Designing a nanobody against an OmpA-like domain

An arginine sits on a loop of the target, a bacterial OmpA-like domain-containing protein, offering a positive charge beside a surface of strands with acidic and aromatic side chains. The binder is a 124-residue nanobody. Every structure and binding effect here is computed, and none has been measured.

Target sequence: MQTVFRHMLSGWISAAVLLFVGENSYACDGSGNLPGQNFDLMFEQNAATVSEEQAKKLEDWVSKMLLQFPIREGVGVSGVAEPVETDPEELSARRAESARQLLVHLGLNKERYAVHSYVYERMSVQDDENAKRAEITLLPGCPDNCCVNK

Starting binder: QVQLQESGGGLEQAGDSLRLSCAASGLTRRNRIIGWFRQAPGKEREFVAYIDRRSGSTYYTNSVKGRFTISRDNAKNTVYLQMNSLKPEDTAVYYCARGLLGFPEDAERYADYWGQGTQVTVSS

The predicted pose of the binder on its target:
């Protein structure tokens, strides 16, 4: 009976080391691997005001987001301007702020916001031709709060 | 479908250099943030660095600033972490992750997909 214990430990140590290296069972994957929900708010050239048509589209989208995702981790907003537009760095920032203000007004008012802006740079030959927009991303929360319960 | 695959991990001596790669597929223009995180045995996963793929802006945790450099090759959909002046304290599993355009101090909270990890071991 005394020697059985040593054989069991030897085998388990080897197997356990390999398994433990490959398994990180306690790591959360952010929002539980729920994909971000995206909306492009479009602007006219040189404009940072939101048209009535775009405001209505955004309102419909926000209504769906509030219904579908009761737990929301945050909202990302990136204002974008094309290089040929007037003062494109400032324009992109104004587009981001216009989008943020409208999103808050439409009911996404409890979330943390990450607000950025940039001047469009083609990353591939298949990139968009119309980059006059605010790129909006809603990050849904983990349904069971897999990382933290707060 | 998004896939992130880390590579380039290994065993190094203190003071050596190592370059990690994060090969990505299925990313869209909206997947702006690619970051590196690490988890040492018995410790919480911690932020290392991230890059905004659209603007090129980079952010580093204090313990790696000046030693590590994050960079991108958008044509290859690949993000690199160049690790110079390695220390035993850098020993960890290194993960790449994609995220929302987020807050640097909370980058892990806003990551929505993770790679499988690559082991880096630095001996004295």
């Amino acid at each position: 009976m005394q020697t059985v214990f040593r054989h069991m430990l030897s085998g388990w140590i080897s197997a356990a080391v390999l398994l433990f290296v490959g398994e990180n069972s306690y790591a959360c994957d952010g929002s539980g691997n729920l994909p971000g929900q995206n909306f492009d708010l479009m602007f006219e050239q040189n404009a940072a005001t939101v048209s009535e048509e775009q405001a209505k589209k955004l309102e419909d989208w926000v209504s769906k987001m509030l219904l579908q995702f009761p737990i929301r981790e945050g909202v990302g907003v990136s204002g974008v301007a094309e290089p040929v537009e007037t003062d494109p760095e400032e324009l992109s920032a104004r587009r981001a702020e216009s989008a943020r203000q409208l999103l808050v007004h439409l009911g996404l008012n409890k979330e943390r916001y990450a607000v950025h802006s940039y001047v469009y740079e083609r990353m591939s030959v298949q990139d968009d031709e119309n980059a006059k927009r605010a790129e909006i991303t809603l990050l849904p929360g983990c349904p069971d709060n897999c990382c933290v319960n707060k | 479908q998004v896939q992130l695959q880390e590579s380039g991990g290994g065993l190094e001596q203190a003071g050596d250099s190592l370059r990690l790669s994060c090969a990505a597929s299925g990313l869209t223009r909206r997947n702006r943030i690619i970051g590196w995180f690490r988890q040492a045995p018995g410790k919480e996963r911690e932020f290392v660095a991230y890059i905004d793929r659209r603007s090129g802006s980079t952010y580093y945790t204090n313990s790696v600033k000046g030693r590590f450099t994050i960079s991108r090759d958008n044509a290859k959909n690949t993000v690199y972490l160049q690790m110079n002046s390695l220390k035993p304290e850098d020993t960890a599993v290194y993960y790449c992750a994609r995220g929302l355009l987020g807050f640097p101090e909370d980058a892990e909270r806003y990551a929505d997909y993770w790679g499988q990890g690559t082991q880096v071991t630095v001996s004295s």

Numbering runs sequentially along each chain, with no antibody scheme. All substitutions are in the binder. Each mutant is built on the running best and compared with it, beginning with the starting binder.

Problem: With D112N, is the binder predicted to hold the target more firmly?

Solution: No, less firmly. The binder's CDR3 Asp112 only grazes target Asp29 and Ser31, and the neutral amide leaves no reliable pose. Such faint contacts do not explain the loss.

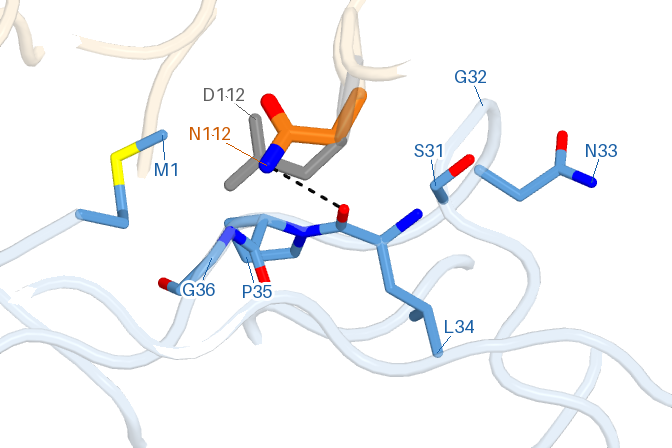
D112N near target Ser31 to Gly36, with the old side chain gray, the new one orange and target residues blue. Here and below, any dashes link polar atoms that lie close in one sampled model; the description keeps to bonds found in a majority of the models.

Problem: How does F103G compare with the running best in predicted affinity?

Solution: It falls short. Phe103 in CDR3 lies against target Arg112, Tyr113 and Ala114. Glycine removes the ring and frees the backbone, and the pose becomes uncertain, suggesting that the ring anchors the loop.

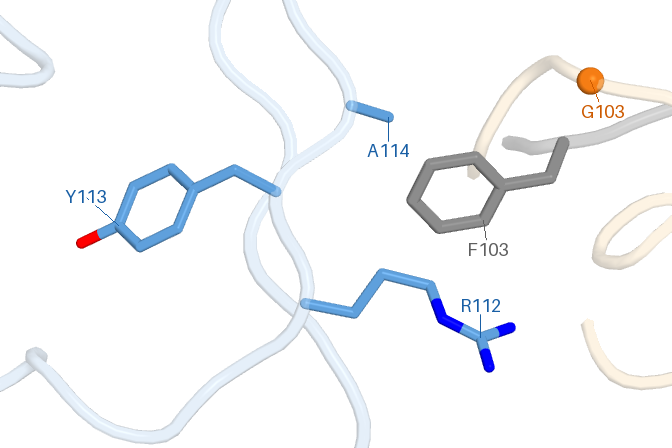
F103G with target Arg112, Tyr113 and Ala114.

Problem: Does the R29M, L101M mutant outperform the running best at predicted binding?

Solution: No, it underperforms badly. Arg29 in CDR1 forms salt bridges with target Asp40, Asp128 and Glu135, while Leu101 in CDR3 rests on target His116. The mutant has no dependable placement. Methionine cannot pair with acids, a plausible cause, though either substitution could be responsible.

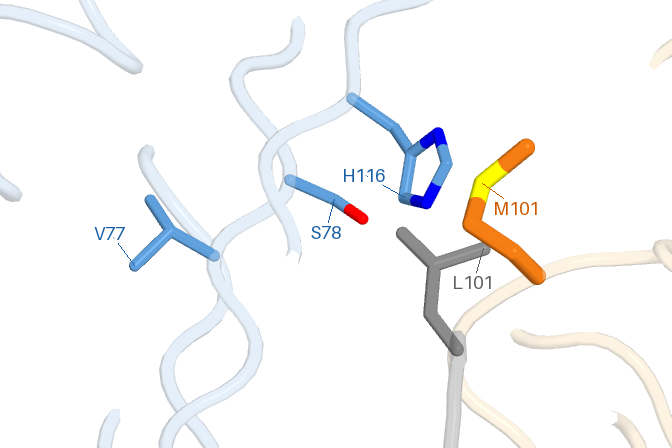
L101M with target Val77, Ser78 and His116.

Problem: Characterise the expected effect of L100Q with Y110F on binding.

Solution: Favourable, and both are kept. In CDR3, position 100 trades leucine's contact with target Leu139 for an amide hydrogen bond to the target's Gly36 backbone. Phe110 lacks tyrosine's hydroxyl and loses the hydrogen bond to the target's Glu73 backbone, but still lies against Glu73 and Leu139. Credit cannot be divided between them.

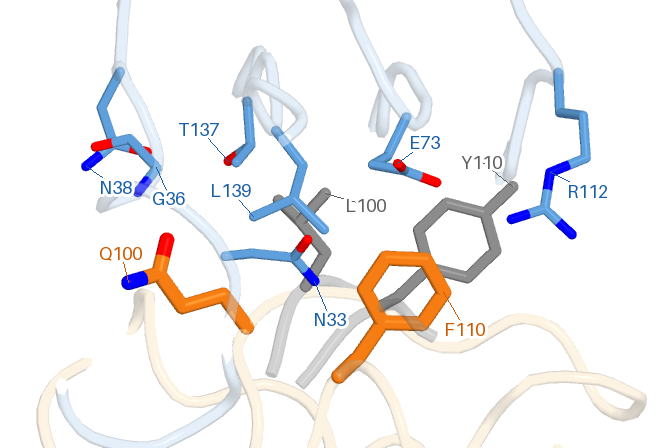
L100Q and Y110F with target Gly36, Glu73 and Leu139.

Problem: What is the predicted effect of R30L with F103Y on binding?

Solution: Strongly negative. Arg30 in CDR1 pairs with target Asp40 and hydrogen-bonds to Thr137 and the backbone of Phe39 and Ile136, which leucine's side chain cannot do. Tyrosine adds a hydroxyl to the ring beside target Arg112. No trustworthy pose emerges to separate their effects.

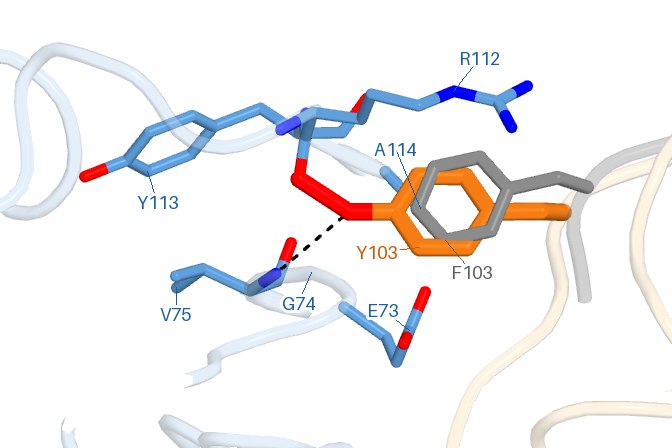
F103Y with target Gly74, Arg112, Tyr113 and Ala114.

Problem: How do R29T and R32A affect the computed favourability of binding?

Solution: It goes down. These CDR1 substitutions remove Arg29's salt bridges to target Asp40 and Glu135 and Arg32's hydrogen bond to target Ser78. The binder shifts, with Thr29 against target Met123 and Ala32 just brushing it. Losing charge opposite the acids may be the cost.

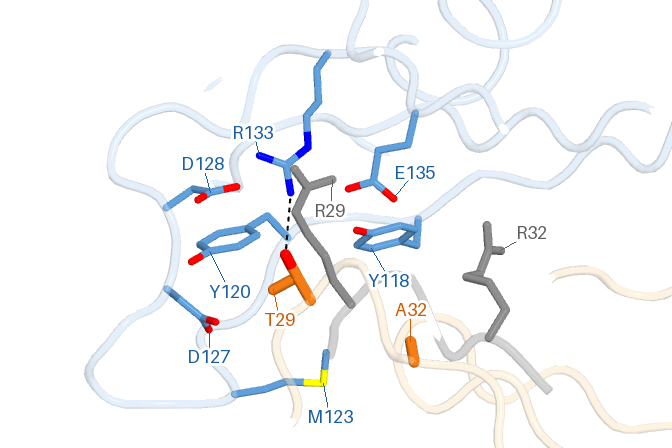
R29T and R32A with target Met123, Arg133 and Glu135.

Problem: With R30Y and A111V, is the binder expected to grip more firmly?

Solution: Yes, and both carry forward. Tyr30 gives up arginine's salt bridge and backbone bonds, but still reaches target Asn38 and hydrogen-bonds to Asp40. In CDR3, Ala111 only skims target Ser31, whereas Val111 makes a backbone-to-backbone hydrogen bond with target Gly32. Either could account for the gain.

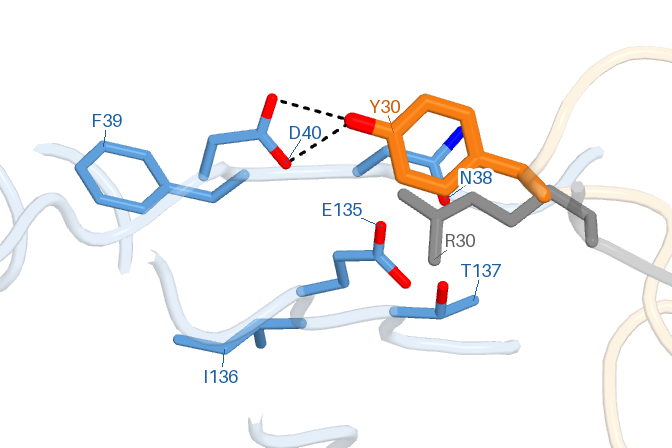
R30Y with target Asn38, Asp40 and Glu135.

Problem: How does Y30Q with F103I compare in predicted affinity?

Solution: It trails the running best. Gln30 stays against target Asn38 but loses the bond to Asp40. Ile103 keeps target Arg112 but loses Tyr113 and Ala114, perhaps because a branched chain covers less than a flat ring.

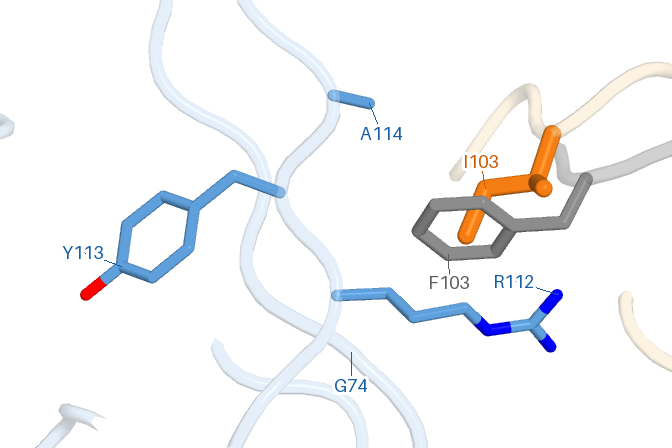
F103I with target Arg112, Tyr113 and Ala114.

Problem: Does F103W outperform the running best at modelled binding?

Solution: No, it underperforms. Tryptophan keeps phenylalanine's partners and adds target Gly74, but the pose moves. Binder Ser55 leaves target His116, and binder Arg109 loses its backbone hydrogen bond to target Asn33. The larger ring seems to fit at the expense of other contacts.

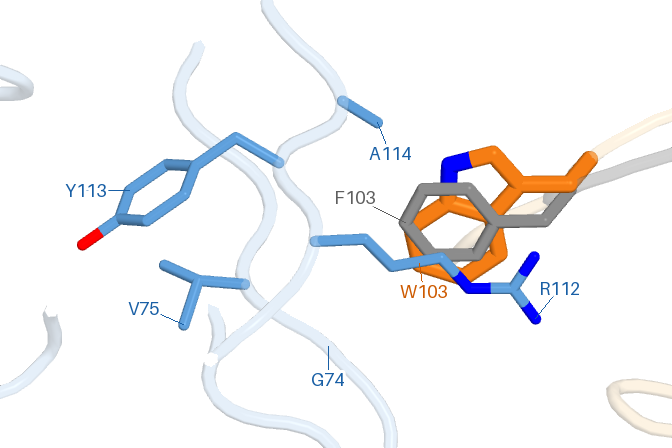
F103W with target Gly74, Arg112, Tyr113 and Ala114.

Problem: Characterise the predicted effect of Y30S with R54K on binding.

Solution: Very unfavourable. Ser30 loses the bond to target Asp40 and scarcely reaches Asn38. In CDR2, Lys54 gains a salt bridge to target Glu135 but abandons arginine's packing and hydrogen bond with Tyr118. The binder shifts and its Arg29 loses Glu135, so the new bridge may merely replace an old one.

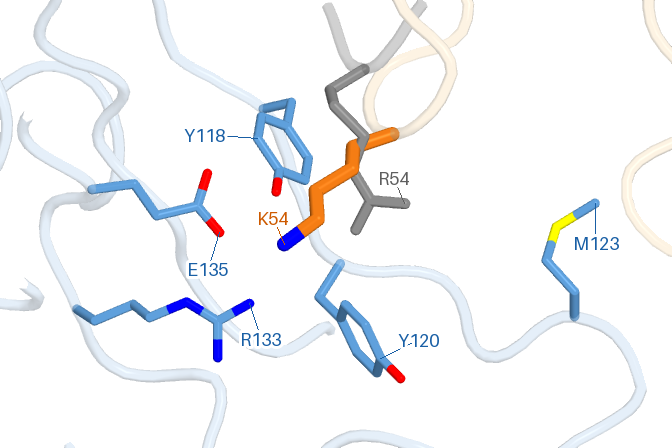
R54K with target Tyr118, Arg133 and Glu135.

Problem: What is the expected effect of Y30D with R32Y on binding?

Solution: Negative. Asp30 loses the bond to target Asp40, which it may repel, and hardly meets Asn38. Tyr32 hydrogen-bonds to target Thr137 in place of arginine's links to Ser78 and Glu135. The pose shifts, and binder Arg54 takes over those partners while losing its hydrogen bond to target Tyr118.

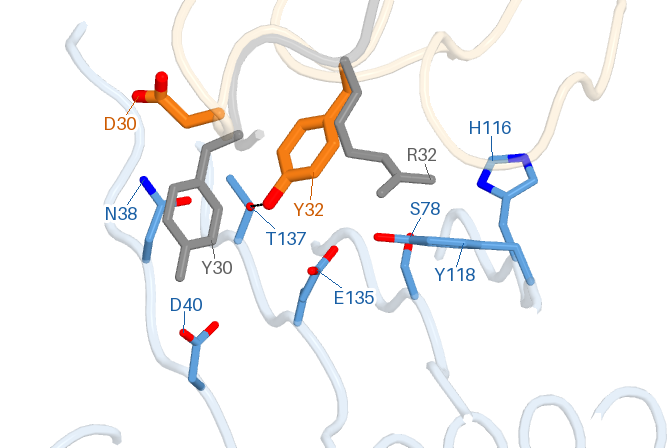
Y30D and R32Y with target Asn38, Asp40, Glu135 and Thr137.

Problem: How do R32N and R53I affect the computed favourability of binding?

Solution: It goes up, and both are retained. Asn32 gives up arginine's links to target Ser78 and Glu135, while position 53 in CDR2 has no lasting contact before or after. The binder loses positive charge and repositions, but the contacts do not explain the gain.

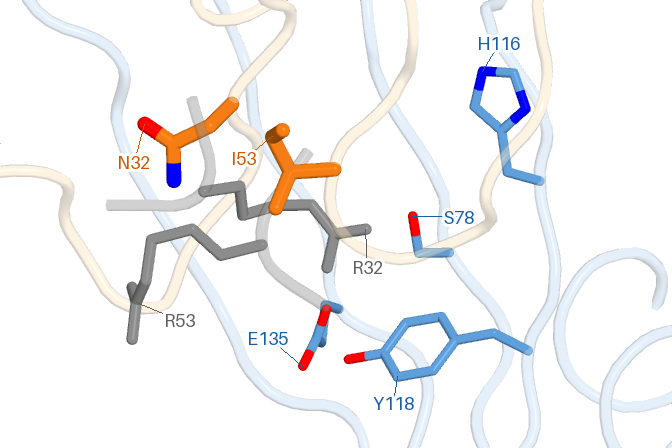
R32N and R53I with target Ser78, Tyr118 and Glu135.

Problem: With S55A and E105T, is the binder predicted to hold on more firmly?

Solution: No, less firmly. Ser55 in CDR2 rests against target His116, whereas alanine only brushes Ser117 and Tyr118. Thr105 in CDR3 loses glutamate's faint contact with target Arg112, possibly along with some charge attraction.

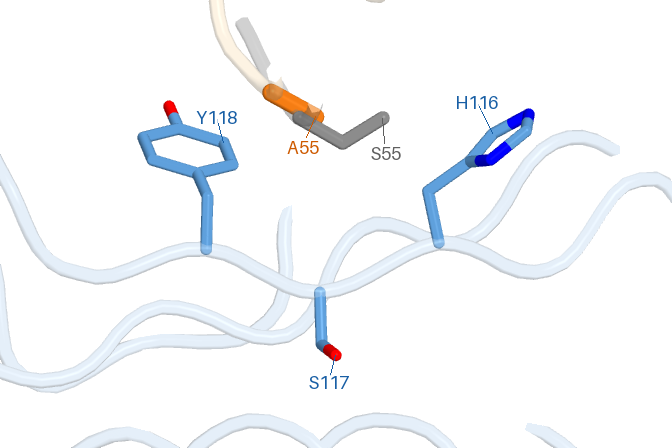
S55A with target His116, Ser117 and Tyr118.

Problem: How does N31G with S55P compare in expected affinity?

Solution: It falls short. Gly31 in CDR1 loses asparagine's light touches on target Gly76, Ser78 and Thr137. Pro55 keeps the contact with target His116, but binder Asp52 loses its own. Both substitutions alter backbone flexibility, which may unsettle these loops.

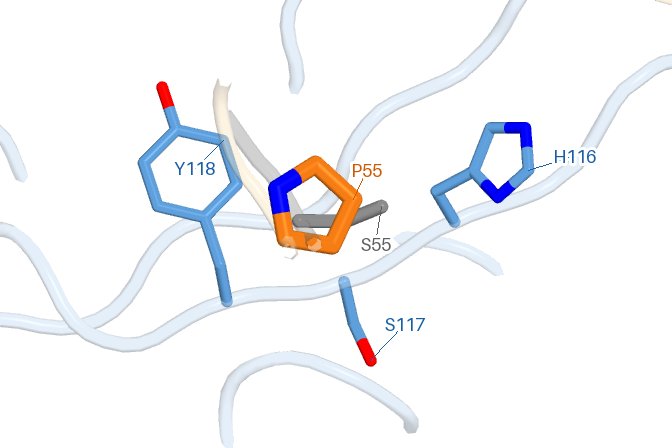
S55P with target His116, Ser117 and Tyr118.

Problem: Does Y30D with F103Y outperform the running best at predicted binding?

Solution: No, it does far worse. The tyrosine against target Asn38 becomes an acid, the ring against target Arg112, Tyr113 and Ala114 gains a hydroxyl, and the binder cannot be placed with confidence. Each substitution has appeared in another weaker mutant, but neither alone.

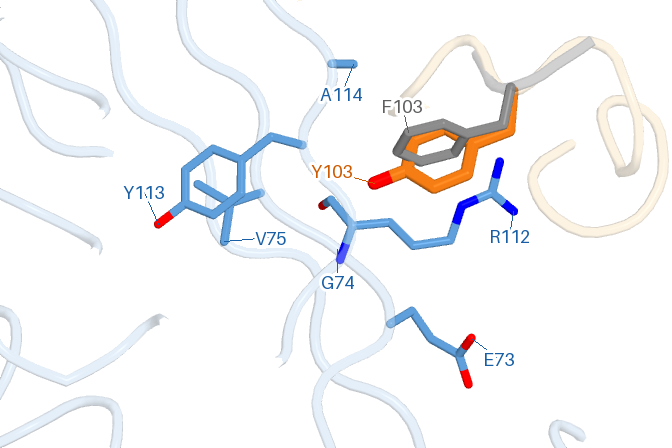
F103Y with target Arg112, Tyr113 and Ala114.

Problem: Characterise the modelled effect of G99L on binding.

Solution: Favourable, and it is kept. Neither residue at this CDR3 position makes steady target contact. Yet binder Gln100 trades target Gly36 for hydrogen bonds to Ser31 and the Leu34 backbone, and binder Arg29 settles against target Glu135. Binder Ser55 and Phe110 leave target His116 and Glu73, respectively. Leucine may act indirectly by restricting the loop's shape.

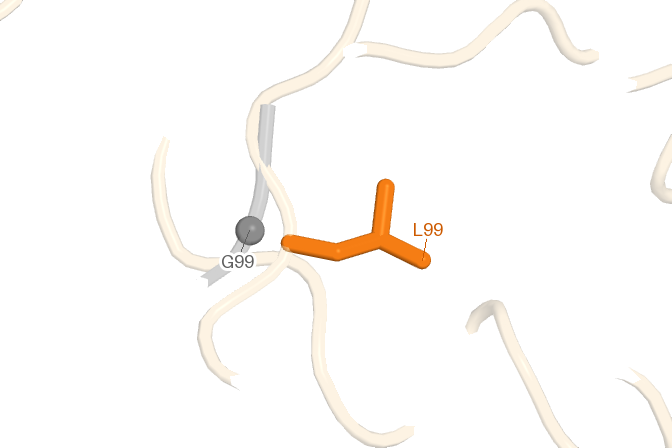
G99L, with no target residue close enough to draw.

Problem: What is the predicted effect of S55W with Q100N on binding?

Solution: Strongly negative. Trp55 lies against target Tyr118, which serine only grazes, and the pose shifts. Asn100 keeps target Leu139 but loses glutamine's hydrogen bonds to Ser31, Asn33 and the Leu34 backbone. The shorter amide may not reach, though tryptophan's bulk could also be responsible.

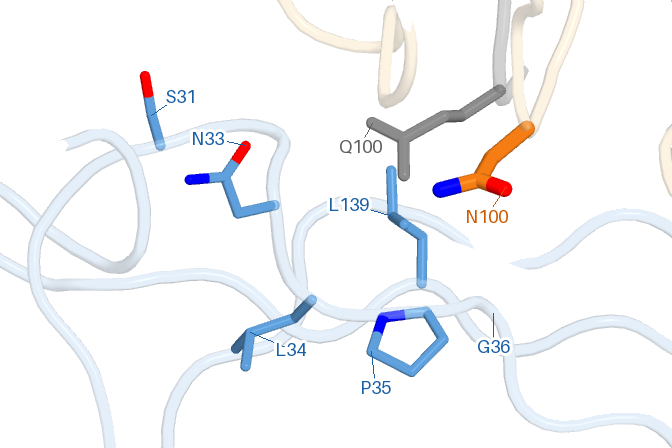
Q100N with target Ser31, Asn33, Leu34 and Leu139.

The best design overall carries R30Y, R32N, R53I, G99L, L100Q, Y110F and A111V. It is predicted to bind far better than the starting binder, with a confidently modelled interface.

Final binder: QVQLQESGGGLEQAGDSLRLSCAASGLTRYNNIIGWFRQAPGKEREFVAYIDIRSGSTYYTNSVKGRFTISRDNAKNTVYLQMNSLKPEDTAVYYCARLQLGFPEDAERFVDYWGQGTQVTVSS

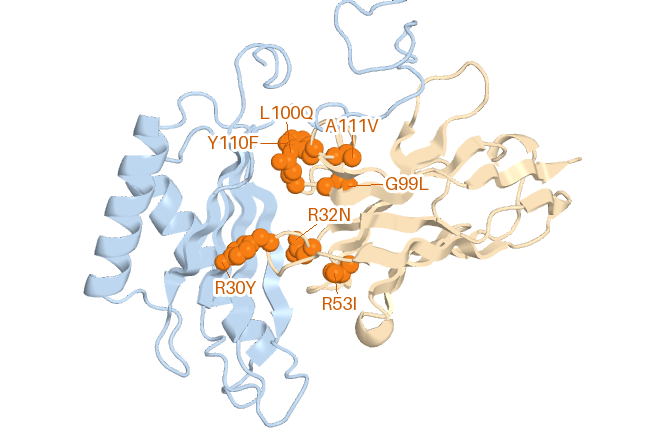
The final complex, with the target pale blue, the binder pale orange and side chains that differ from the start as orange spheres.

The predictions favour a binder with phenylalanine at 103 against target Arg112, Tyr113 and Ala114. They favour Arg29 facing target Asp40 and Glu135, beside a long hydrogen-bond donor such as Tyr30 reaching Asp40. Binder Gln100 bonds to the target loop from Ser31 to Leu34, with Leu99 apparently helping to position it, while binder Leu101 and Phe110 cover target Leu139. Binder Arg54 lies against target Tyr118, and binder Asp106 and Arg109 pair with target Arg112 and Glu73, respectively.

On the binder, the predictions argue against glycine or tryptophan at 103 and asparagine at 112. Less certainly, since the evidence comes from paired substitutions, they discourage an uncharged residue at 29, a short or acidic one at 30, tyrosine or isoleucine at 103, a shorter amide at 100, and replacing Arg54 or Ser55.